# Shaping a nanobody against Plantibacter glutaminase

Our target is a protein from Plantibacter annotated as a glutaminase, possibly a single domain of it. Here is its sequence: MTALHELLVQAAARLQAAGVHDEALAEVYTPRGIPLVKRAPALRPIGRAWRLGVVLVSVDGRLFTAAESTRAVEPKWFNHRSSEVEHRRIAQQAAHRGPFAEGDVVNFEVVELALDEASLRAGSGPLSIVDDTIMLRWAGHDLGLTPLDAYLDDRVSLLIGE

The site combines a helix with neighboring strands and loops. We approach it with this nanobody: EVQLVESGGGVVQPGGSLRLSCAASGSTIRSFAMAWYRQAPGKQRELVALILHSGITNSADSVKGRFTISRVNAKDTVYLQMNSLRPEDTALYYCYMFLDGSLDDESYWGQGTLVTVSS

A model of the two together, with the target as the first chain:
């Protein structure tokens, strides 16, 4: 068990022990349809993780990003419907109709971050190595670059009410 | 309505010190990251320092060792202690409050407080 893996497992263990709610991870798929009738994209579960700011951690110490999130609740209708509003409504409906508990947070467009040393040195999503320290870019500015262990501890402390 | 109000700006001689304050109303700051930005005349707004919930900080190289960001969550206030001020530090200083996550893209800007460093 690497030091990084142990860090992630311990972060998850703290959250689990404190009873912090995890969230769903999902993938987009197109359900099988009747000929000449197209089906809308749907969401299906692929796991669960706790959101720690810009990353999500699973109970077994895997780390993810998710480009999209929604809640599994019936969407509200709006008078004007921009493409952004309609996109959010479609995603929310897909989560509501899917096999997710009512009110669950569903994260999709999920990417599992590669955590081996070679991947980290090459850059793994928001992760990088600077002077042998694993860093996380949590904001689009260079000052949003923080040691991963410090960032995770900050986010865990916030969620458990430290 | 969430508001950020900066104070503590003014005119100071080179080598002097100022302490900027940013008071939040309409929301607590506990769950937010906090930052100070500055904008000098004719220049782009730049990030000066930031601080996470637990007090982890980072500062721009141009101010490292001279400026210290801090927060007092119980007062919903963030501070910027500015020491060894230089004419280059002359700018309008803004408080910025934001969430660091894709689920809730919530952010707020203050109106700014002017710092002038001149003899």
């Amino acid at each position: 068990m690497t030091a990084l893996h142990e860090l992630l497992v311990q972060a998850a263990a703290r959250l689990q022990a404190a009873g912090v709610h995890d969230e769903a991870l999902a993938e987009v798929y197109t359900p099988r349809g009747i000929p000449l009738v197209k089906r809308a994209p749907a969401l299906r579960p692929i796991g669960r993780a706790w959101r720690l700011g810009v990353v999500l951690v699973s109970v077994d110490g895997r780390l993810f990003t998710a480009a999209e999130s929604t809640r599994a609740v019936e969407p509200k209708w709006f008078n004007h419907r921009s493409s952004e509003v309609e996109h959010r409504r479609i995603a929310q409906q897909a989560a509501h109709r899917g096999p997710f508990a009512e009110g669950d947070v569903v994260n999709f467009e999920v990417v599992e971050l590669a955590l081996d040393e070679a991947s980290l040195r090459a850059g793994s999503g928001p992760l990088s190595i600077v002077d042998d320290t694993i860093m996380l870019r949590w904001a689009g500015h260079d000052l949003g670059l923080t040691p991963l262990d410090a960032y995770l501890d900050d986010r865990v402390s916030l969620l458990i009410g430290e | 309505e969430v508001q950020l109000v900066e104070s503590g700006g003014g005119v100071v001689q080179p080598g002097g010190s100022l302490r900027l304050s940013c008071a939040a109303s309409g929301s607590t700051i506990r769950s937010f990251a906090m930052a100070w930005y500055r904008q000098a005349p004719g220049k782009q707004r730049e990030l000066v320092a930031l601080i996470l919930h637990s007090g982890i900080t980072n500062s721009a190289d141009s101010v490292k060792g001279r400026f210290t960001i801090s927060r007092v969550n119980a007062k919903d206030t963030v501070y910027l202690q500015m020491n060894s001020l230089r004419p280059e530090d002359t700018a309008l200083y803004y408080c910025y409050m934001f969430l660091d996550g894709s689920l809730d893209d919530e952010s707020y800007w203050g109106q700014g407080t002017l710092v002038t460093v001149s003899s």

On the target, the helix presents Tyr151, Asp154, Arg155 and Leu158, with Trp138 and Leu143 in a loop nearby. The binder's first two binding loops, CDR1 and CDR2, meet this surface, while CDR3 also reaches strand residues Arg51, Ser69 and Val105.

All structures and outcomes here are model predictions, and experiments might disagree. Each design is made from, and compared with, the best so far, which we call the current lead.

## 1. E106R

Within the binder, the E106R mutation increases predicted affinity for the target. This CDR3 position makes no lasting contact as either glutamate or arginine, and binder Ala33 loses touch with target Trp138, so the contacts don't explain the gain. The charge reversal may act at a distance. This design becomes the current lead.

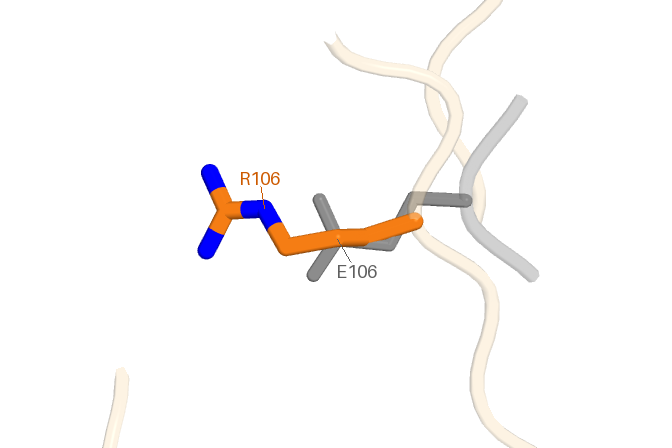
E106R, with the old side chain gray and the new one orange; target residues, blue in close-ups, are too distant to appear here. In every panel, a dashed line is a polar contact in that particular model; the discussion ignores those that don't recur across predictions.

## 2. R30P

With R30P, the modelled interface is likely far worse than the current lead's. In CDR1, Arg30 only grazes the end of the target helix, whereas proline settles against Leu158. Binder Phe32 gains contacts, but CDR3 loses its hydrogen bonds to target Tyr151 and Arg51, and binder Phe98 leaves target Trp138. Proline's rigid backbone may shift how the whole binder sits. We keep arginine.

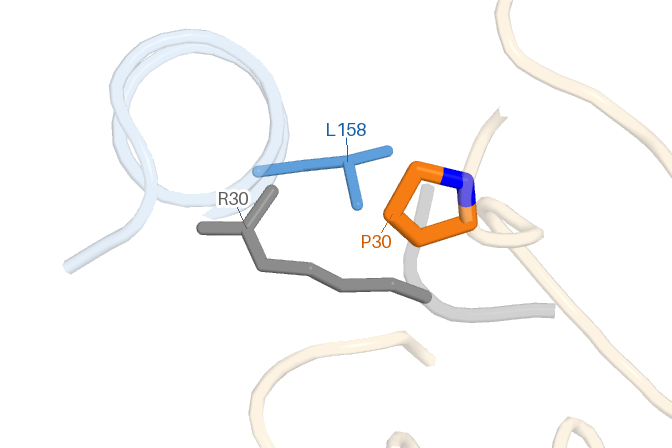
R30P beside target Leu158, with the old binder laid onto the new pose.

## 3. D100S/L103T

If we make D100S/L103T, the binder is predicted to bind far worse. Both mutations lie in CDR3. Asp100 has a salt bridge to target Arg155 and a hydrogen bond to Tyr151; serine has neither and rests against Trp138. Binder Leu103 covers target Ser69, Thr70 and Val105, while the smaller threonine reaches only Ser69. Either loss could matter, and we adopt neither mutation.

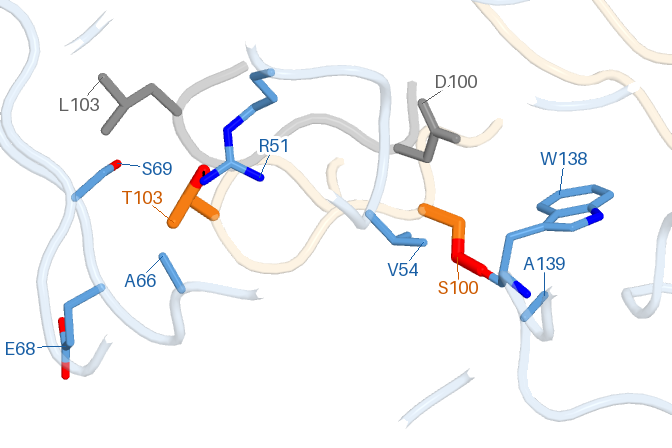
D100S/L103T among target residues including Arg51, Ser69 and Trp138.

## 4. S31P/D100E

Given S31P/D100E, the design is expected to surpass the current lead in binding. In CDR1, Pro31 lies against target Leu158, as serine does. The longer Glu100 trades aspartate's polar bonds for contact with target Val54 and Trp138. Binder Arg30 and Ala33 pick up target Leu158 and Trp138, respectively, though binder Ser102 loses its hydrogen bond to Arg51. Proline may steady CDR1, but we can't divide the credit. Both mutations go forward.

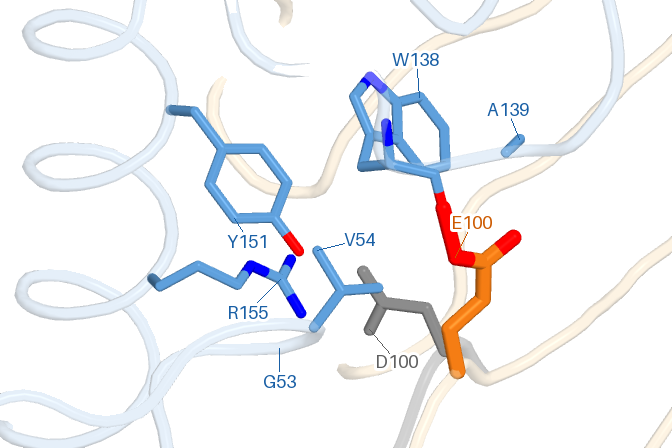
D100E with target residues including Val54, Trp138, Tyr151 and Arg155.

## 5. R30N/L52K

Design R30N/L52K has far lower predicted affinity than the current lead. In the lead, binder Arg30 touches target Leu158 and hydrogen-bonds to its backbone, while Leu52 in CDR2 nestles against target Trp138, Tyr151 and Asp154. The mutant cannot be placed reliably, so we have no new contacts to read. Burying a charged lysine among those rings could be costly, as could shortening residue 30. The lead stands.

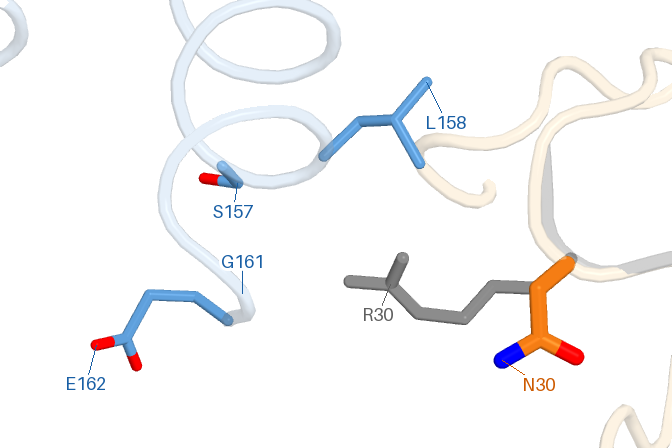
R30N near target Ser157, Leu158, Gly161 and Glu162, with the variant laid onto the earlier design's pose.

## 6. R30Y/E100Q

According to the structural model, R30Y/E100Q leaves binding about the same. Binder Tyr30 keeps the contact with target Leu158 but lacks arginine's hydrogen bond. Binder Gln100 only skims target Val54, Trp138 and Tyr151. Meanwhile, binder Leu103 gains target Arg71, and Ala33 slips off Trp138. Perhaps neither original charge is essential, or perhaps the effects cancel. We stay with the current lead.

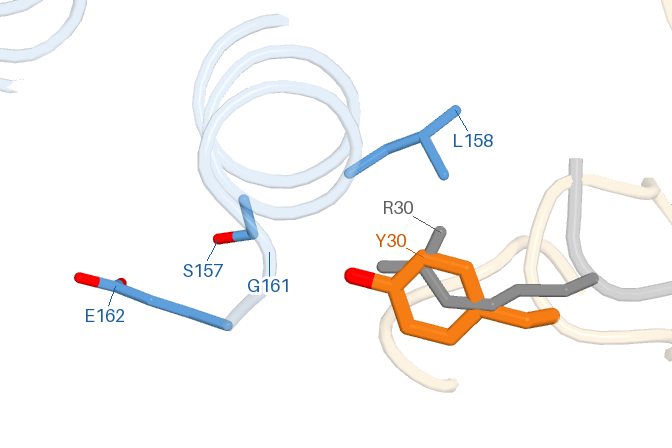
R30Y beside target Ser157, Leu158, Gly161 and Glu162.

## 7. H53Y

The H53Y mutation raises the binder's computed affinity. Histidine at this CDR2 position contacts target Leu158 and hydrogen-bonds through its own backbone to Asp154. Tyrosine preserves both and adds Ser157, suggesting that the larger ring covers the helix better. Binder Ser102 also recovers its hydrogen bond to target Arg51. We carry Tyr53 forward.

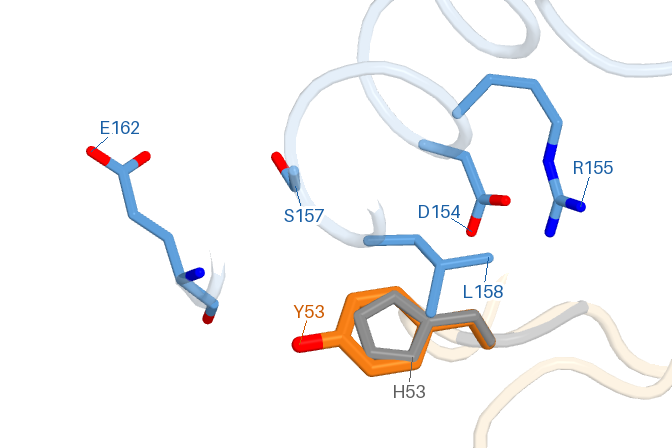
H53Y with target residues including Asp154, Ser157 and Leu158.

## 8. P31T

For P31T, the predicted interface is likely much poorer than the current lead's. Binder Pro31 sits against target Leu158, while threonine only brushes Leu158 and Arg155. Over in CDR3, Leu103 loses target Val105. Proline's nonpolar ring and restricted backbone plausibly hold CDR1 against the leucine in a way threonine cannot. Proline stays.

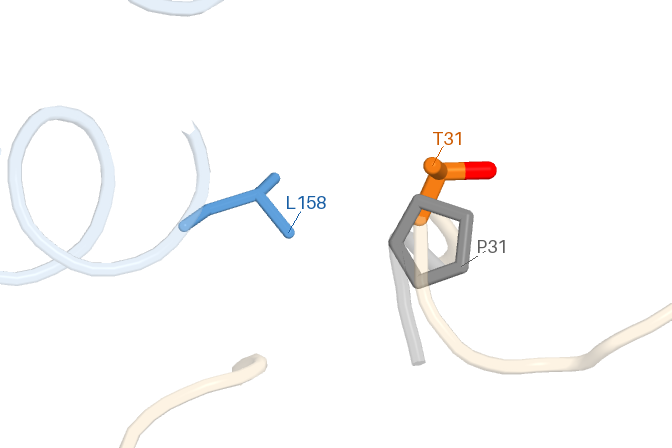
P31T beside target Leu158.

## 9. R30P

If R30P is made in the current lead, we expect far worse binding. Binder Arg30 leans on target Leu158 and bonds to its backbone, and proline has no donor for such a hydrogen bond. With no trustworthy pose for the mutant, we can only infer the cause. Tyrosine lacks that bond too and is tolerated in design 6, so backbone strain seems likelier, especially with Pro31 next door. We keep the lead.

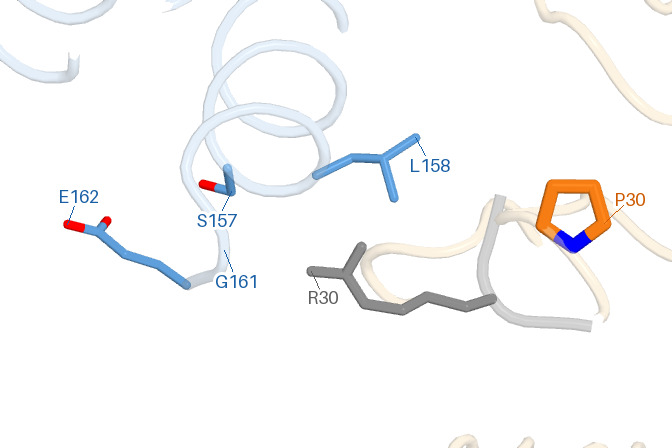
R30P near target Ser157, Leu158, Gly161 and Glu162, with the variant superimposed on the earlier design's pose.

## 10. G55A/L103Y

Given G55A/L103Y, the design is expected to fall far short of the current lead in binding. In CDR2, Gly55 lightly touches target Asp154; alanine makes no consistent contact, and neighboring Ser54 fits less closely against that aspartate. Binder Asn58 loses a hydrogen bond to the backbone of target Leu145, although Ile56 gains target Thr146.

In CDR3, tyrosine at 103 keeps target Ser69 but exchanges Thr70 and Val105 for Arg51. CDR2 may need glycine's flexibility, or the ring may be too bulky for the strand surface. Neither mutation is kept.

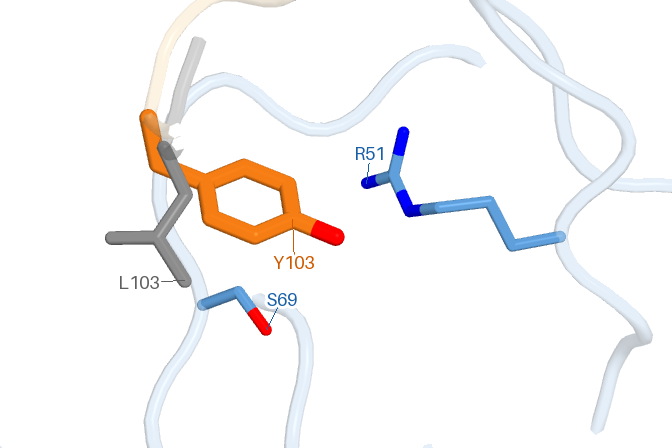
L103Y with target Arg51 and Ser69, with the old binder laid onto the new pose.

## 11. R30P/S54A

Design R30P/S54A has much lower computed affinity than the current lead. In the lead, binder Ser54 grips target Asp154 with both backbone and side-chain hydrogen bonds, and Arg30 holds target Leu158. Alanine removes the serine hydroxyl, but the mutant's placement is too uncertain to interpret. Since R30P alone is already very damaging, we learn little about S54A. The lead is unchanged.

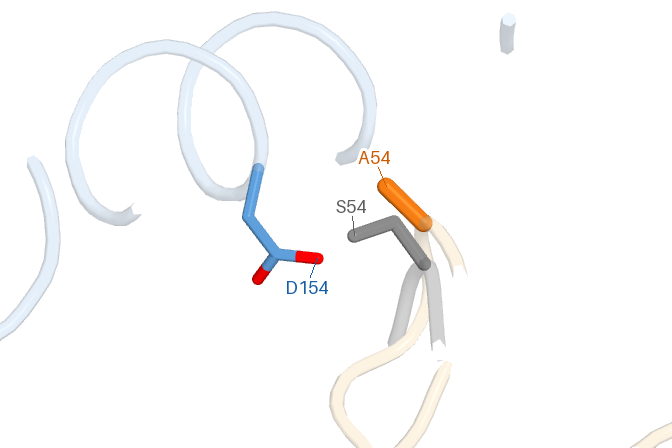
S54A beside target Asp154.

## 12. F32A/F98L

In the model, F32A/F98L increases binding to the target. Phe32 in CDR1 has no stable partner on the target, while alanine lightly meets Asp154, Arg155 and Leu158. Phe98 in CDR3 rests on target Trp138, a contact leucine gives up.

Binder Arg30, Ala33 and Leu52 also lose some packing. In exchange, binder Ser102 hydrogen-bonds to target Glu23 and touches Val105, and binder Leu103 reaches target Arg71. Removing bulk may let the loops settle toward the strands, though we can't say which mutation is responsible. Both enter the current lead.

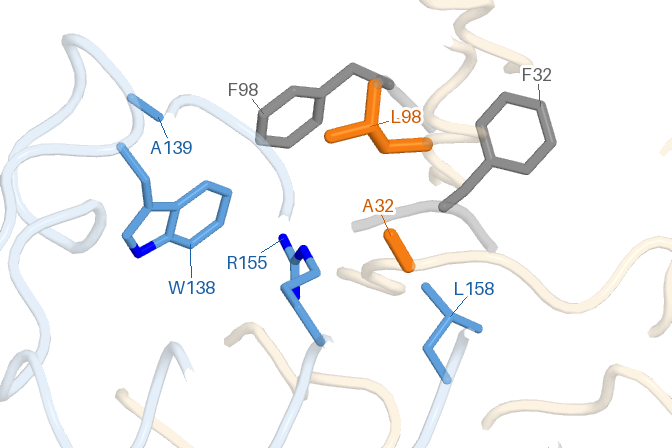
F32A/F98L with target Trp138, Ala139, Arg155 and Leu158.

## 13. S102E/L103V

Within the binder, S102E/L103V leaves predicted affinity essentially unaltered. Glu102 gives up serine's hydrogen bond to target Glu23, keeps Val105 and forms a salt bridge with Arg71. Binder Val103 keeps target Thr70 and makes a backbone hydrogen bond to Ser69, but covers less than leucine. Binder Asp104 adds a salt bridge to target Arg88. These charge pairs may only repay the lost packing and the cost of shedding water. We retain the lead.

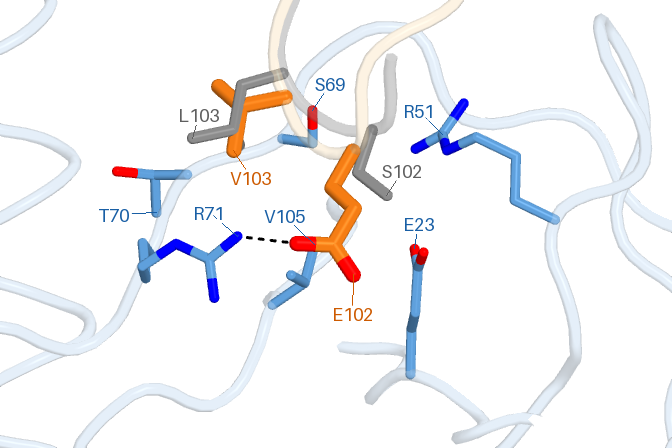
S102E/L103V with target residues including Glu23, Ser69, Thr70, Arg71 and Val105.

## 14. L98P

With L98P, the computed interface is likely far worse than the current lead's. Neither residue at binder position 98 holds a contact with the target. Yet binder Ser102 loses target Glu23 and Val105, and Tyr53 loses target Glu162, even as binder Ala33 and Leu103 regain some packing. Proline probably distorts the base of CDR3, with effects farther along the loop. Leucine stays.

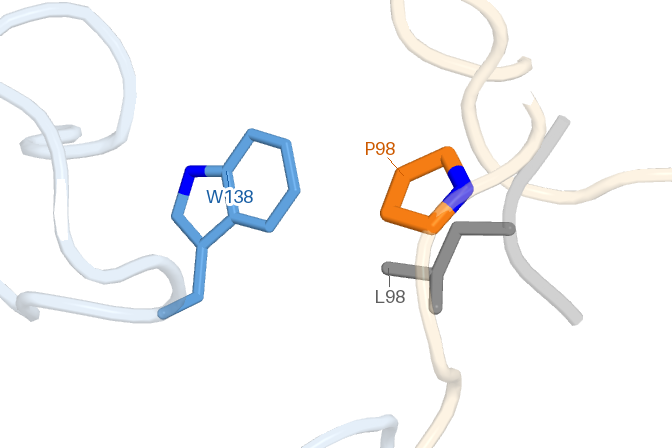
L98P near target Trp138, with the old binder laid onto the new pose.

## 15. Y53H/E100D

If we make Y53H/E100D, restoring two starting residues, the binder is predicted to bind much worse. His53 keeps target Asp154, Ser157 and Leu158 but loses Glu162, which tyrosine reaches in the current lead. Binder Glu100 now has a salt bridge with target Arg155, and aspartate preserves it. The direction agrees with design 7, but these modest contact changes don't explain the size of the drop. We keep neither reversal.

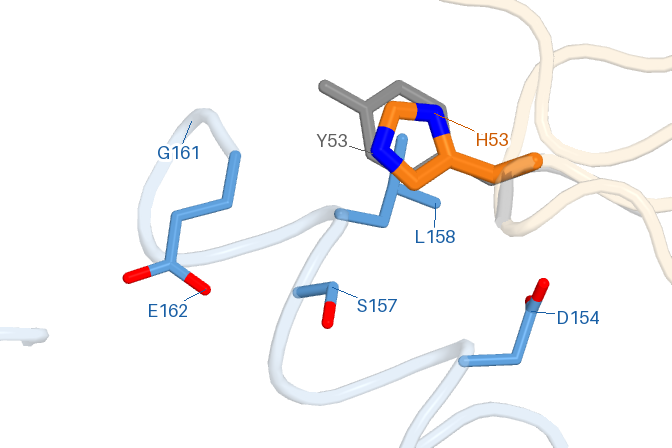
Y53H with target residues including Asp154, Ser157, Leu158 and Glu162.

## 16. Y53Q

Given Y53Q, the design is expected to fall short of the current lead in binding. Glutamine retains the backbone hydrogen bond to target Asp154 and the contact with Leu158, but loses Ser157 and Glu162. Binder Arg30 gains target Gly161, apparently without making up the difference. A flexible amide seems to cover this helix less well than tyrosine's broad ring, so Tyr53 remains.

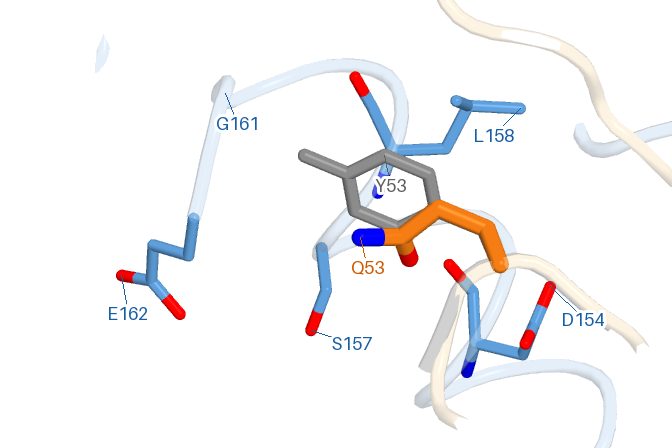
Y53Q with target residues including Asp154, Ser157, Leu158 and Glu162.

## What this target wants from a binder

Our best overall is design 12, which carries S31P/F32A/H53Y/F98L/D100E/E106R. It is predicted to bind far better than the starting nanobody, and its interface is modelled with confidence.

Here is its sequence: EVQLVESGGGVVQPGGSLRLSCAASGSTIRPAAMAWYRQAPGKQRELVALILYSGITNSADSVKGRFTISRVNAKDTVYLQMNSLRPEDTALYYCYMLLEGSLDDRSYWGQGTLVTVSS

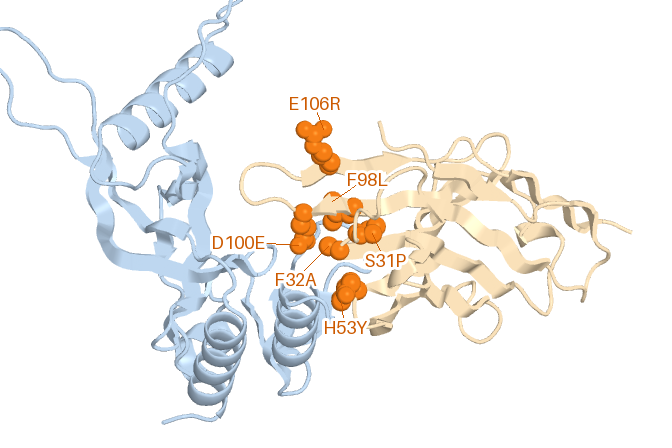
The final complex, with the target pale blue, the binder pale orange and side chains that differ from the start as orange spheres.

The predictions favor a binder centered on CDR2. Its nonpolar Leu50, Leu52 and Ile56, with framework Leu47, cover target Trp138, Leu143 and Ala150. Binder Ser54 and the backbone of residue 53 hydrogen-bond to target Asp154, and binder Asn58 bonds to the backbone of target Leu143. Of these binder positions, only 53 is tested alone, and there tyrosine is preferred over histidine or glutamine.

In CDR1, the predictions favor proline at 31 against target Leu158, with arginine, or possibly tyrosine, at 30. In CDR3, they favor glutamate at 100 near target Arg155, although its charge may be dispensable. Binder Ser102 and Leu103 suit the target strands, with a glutamate and valine pair doing about as well. Outside the firm contacts, they favor arginine at binder position 106 and the smaller Ala32 and Leu98 together.

The predictions argue against proline at binder positions 30 and 98, and threonine at 31. They also disfavor D100S/L103T, R30N/L52K and G55A/L103Y, though only as pairs. Overall, they favor keeping nonpolar cover over target Trp138 and Leu158, hydrogen bonds around Asp154, and a CDR3 free to reach the strands.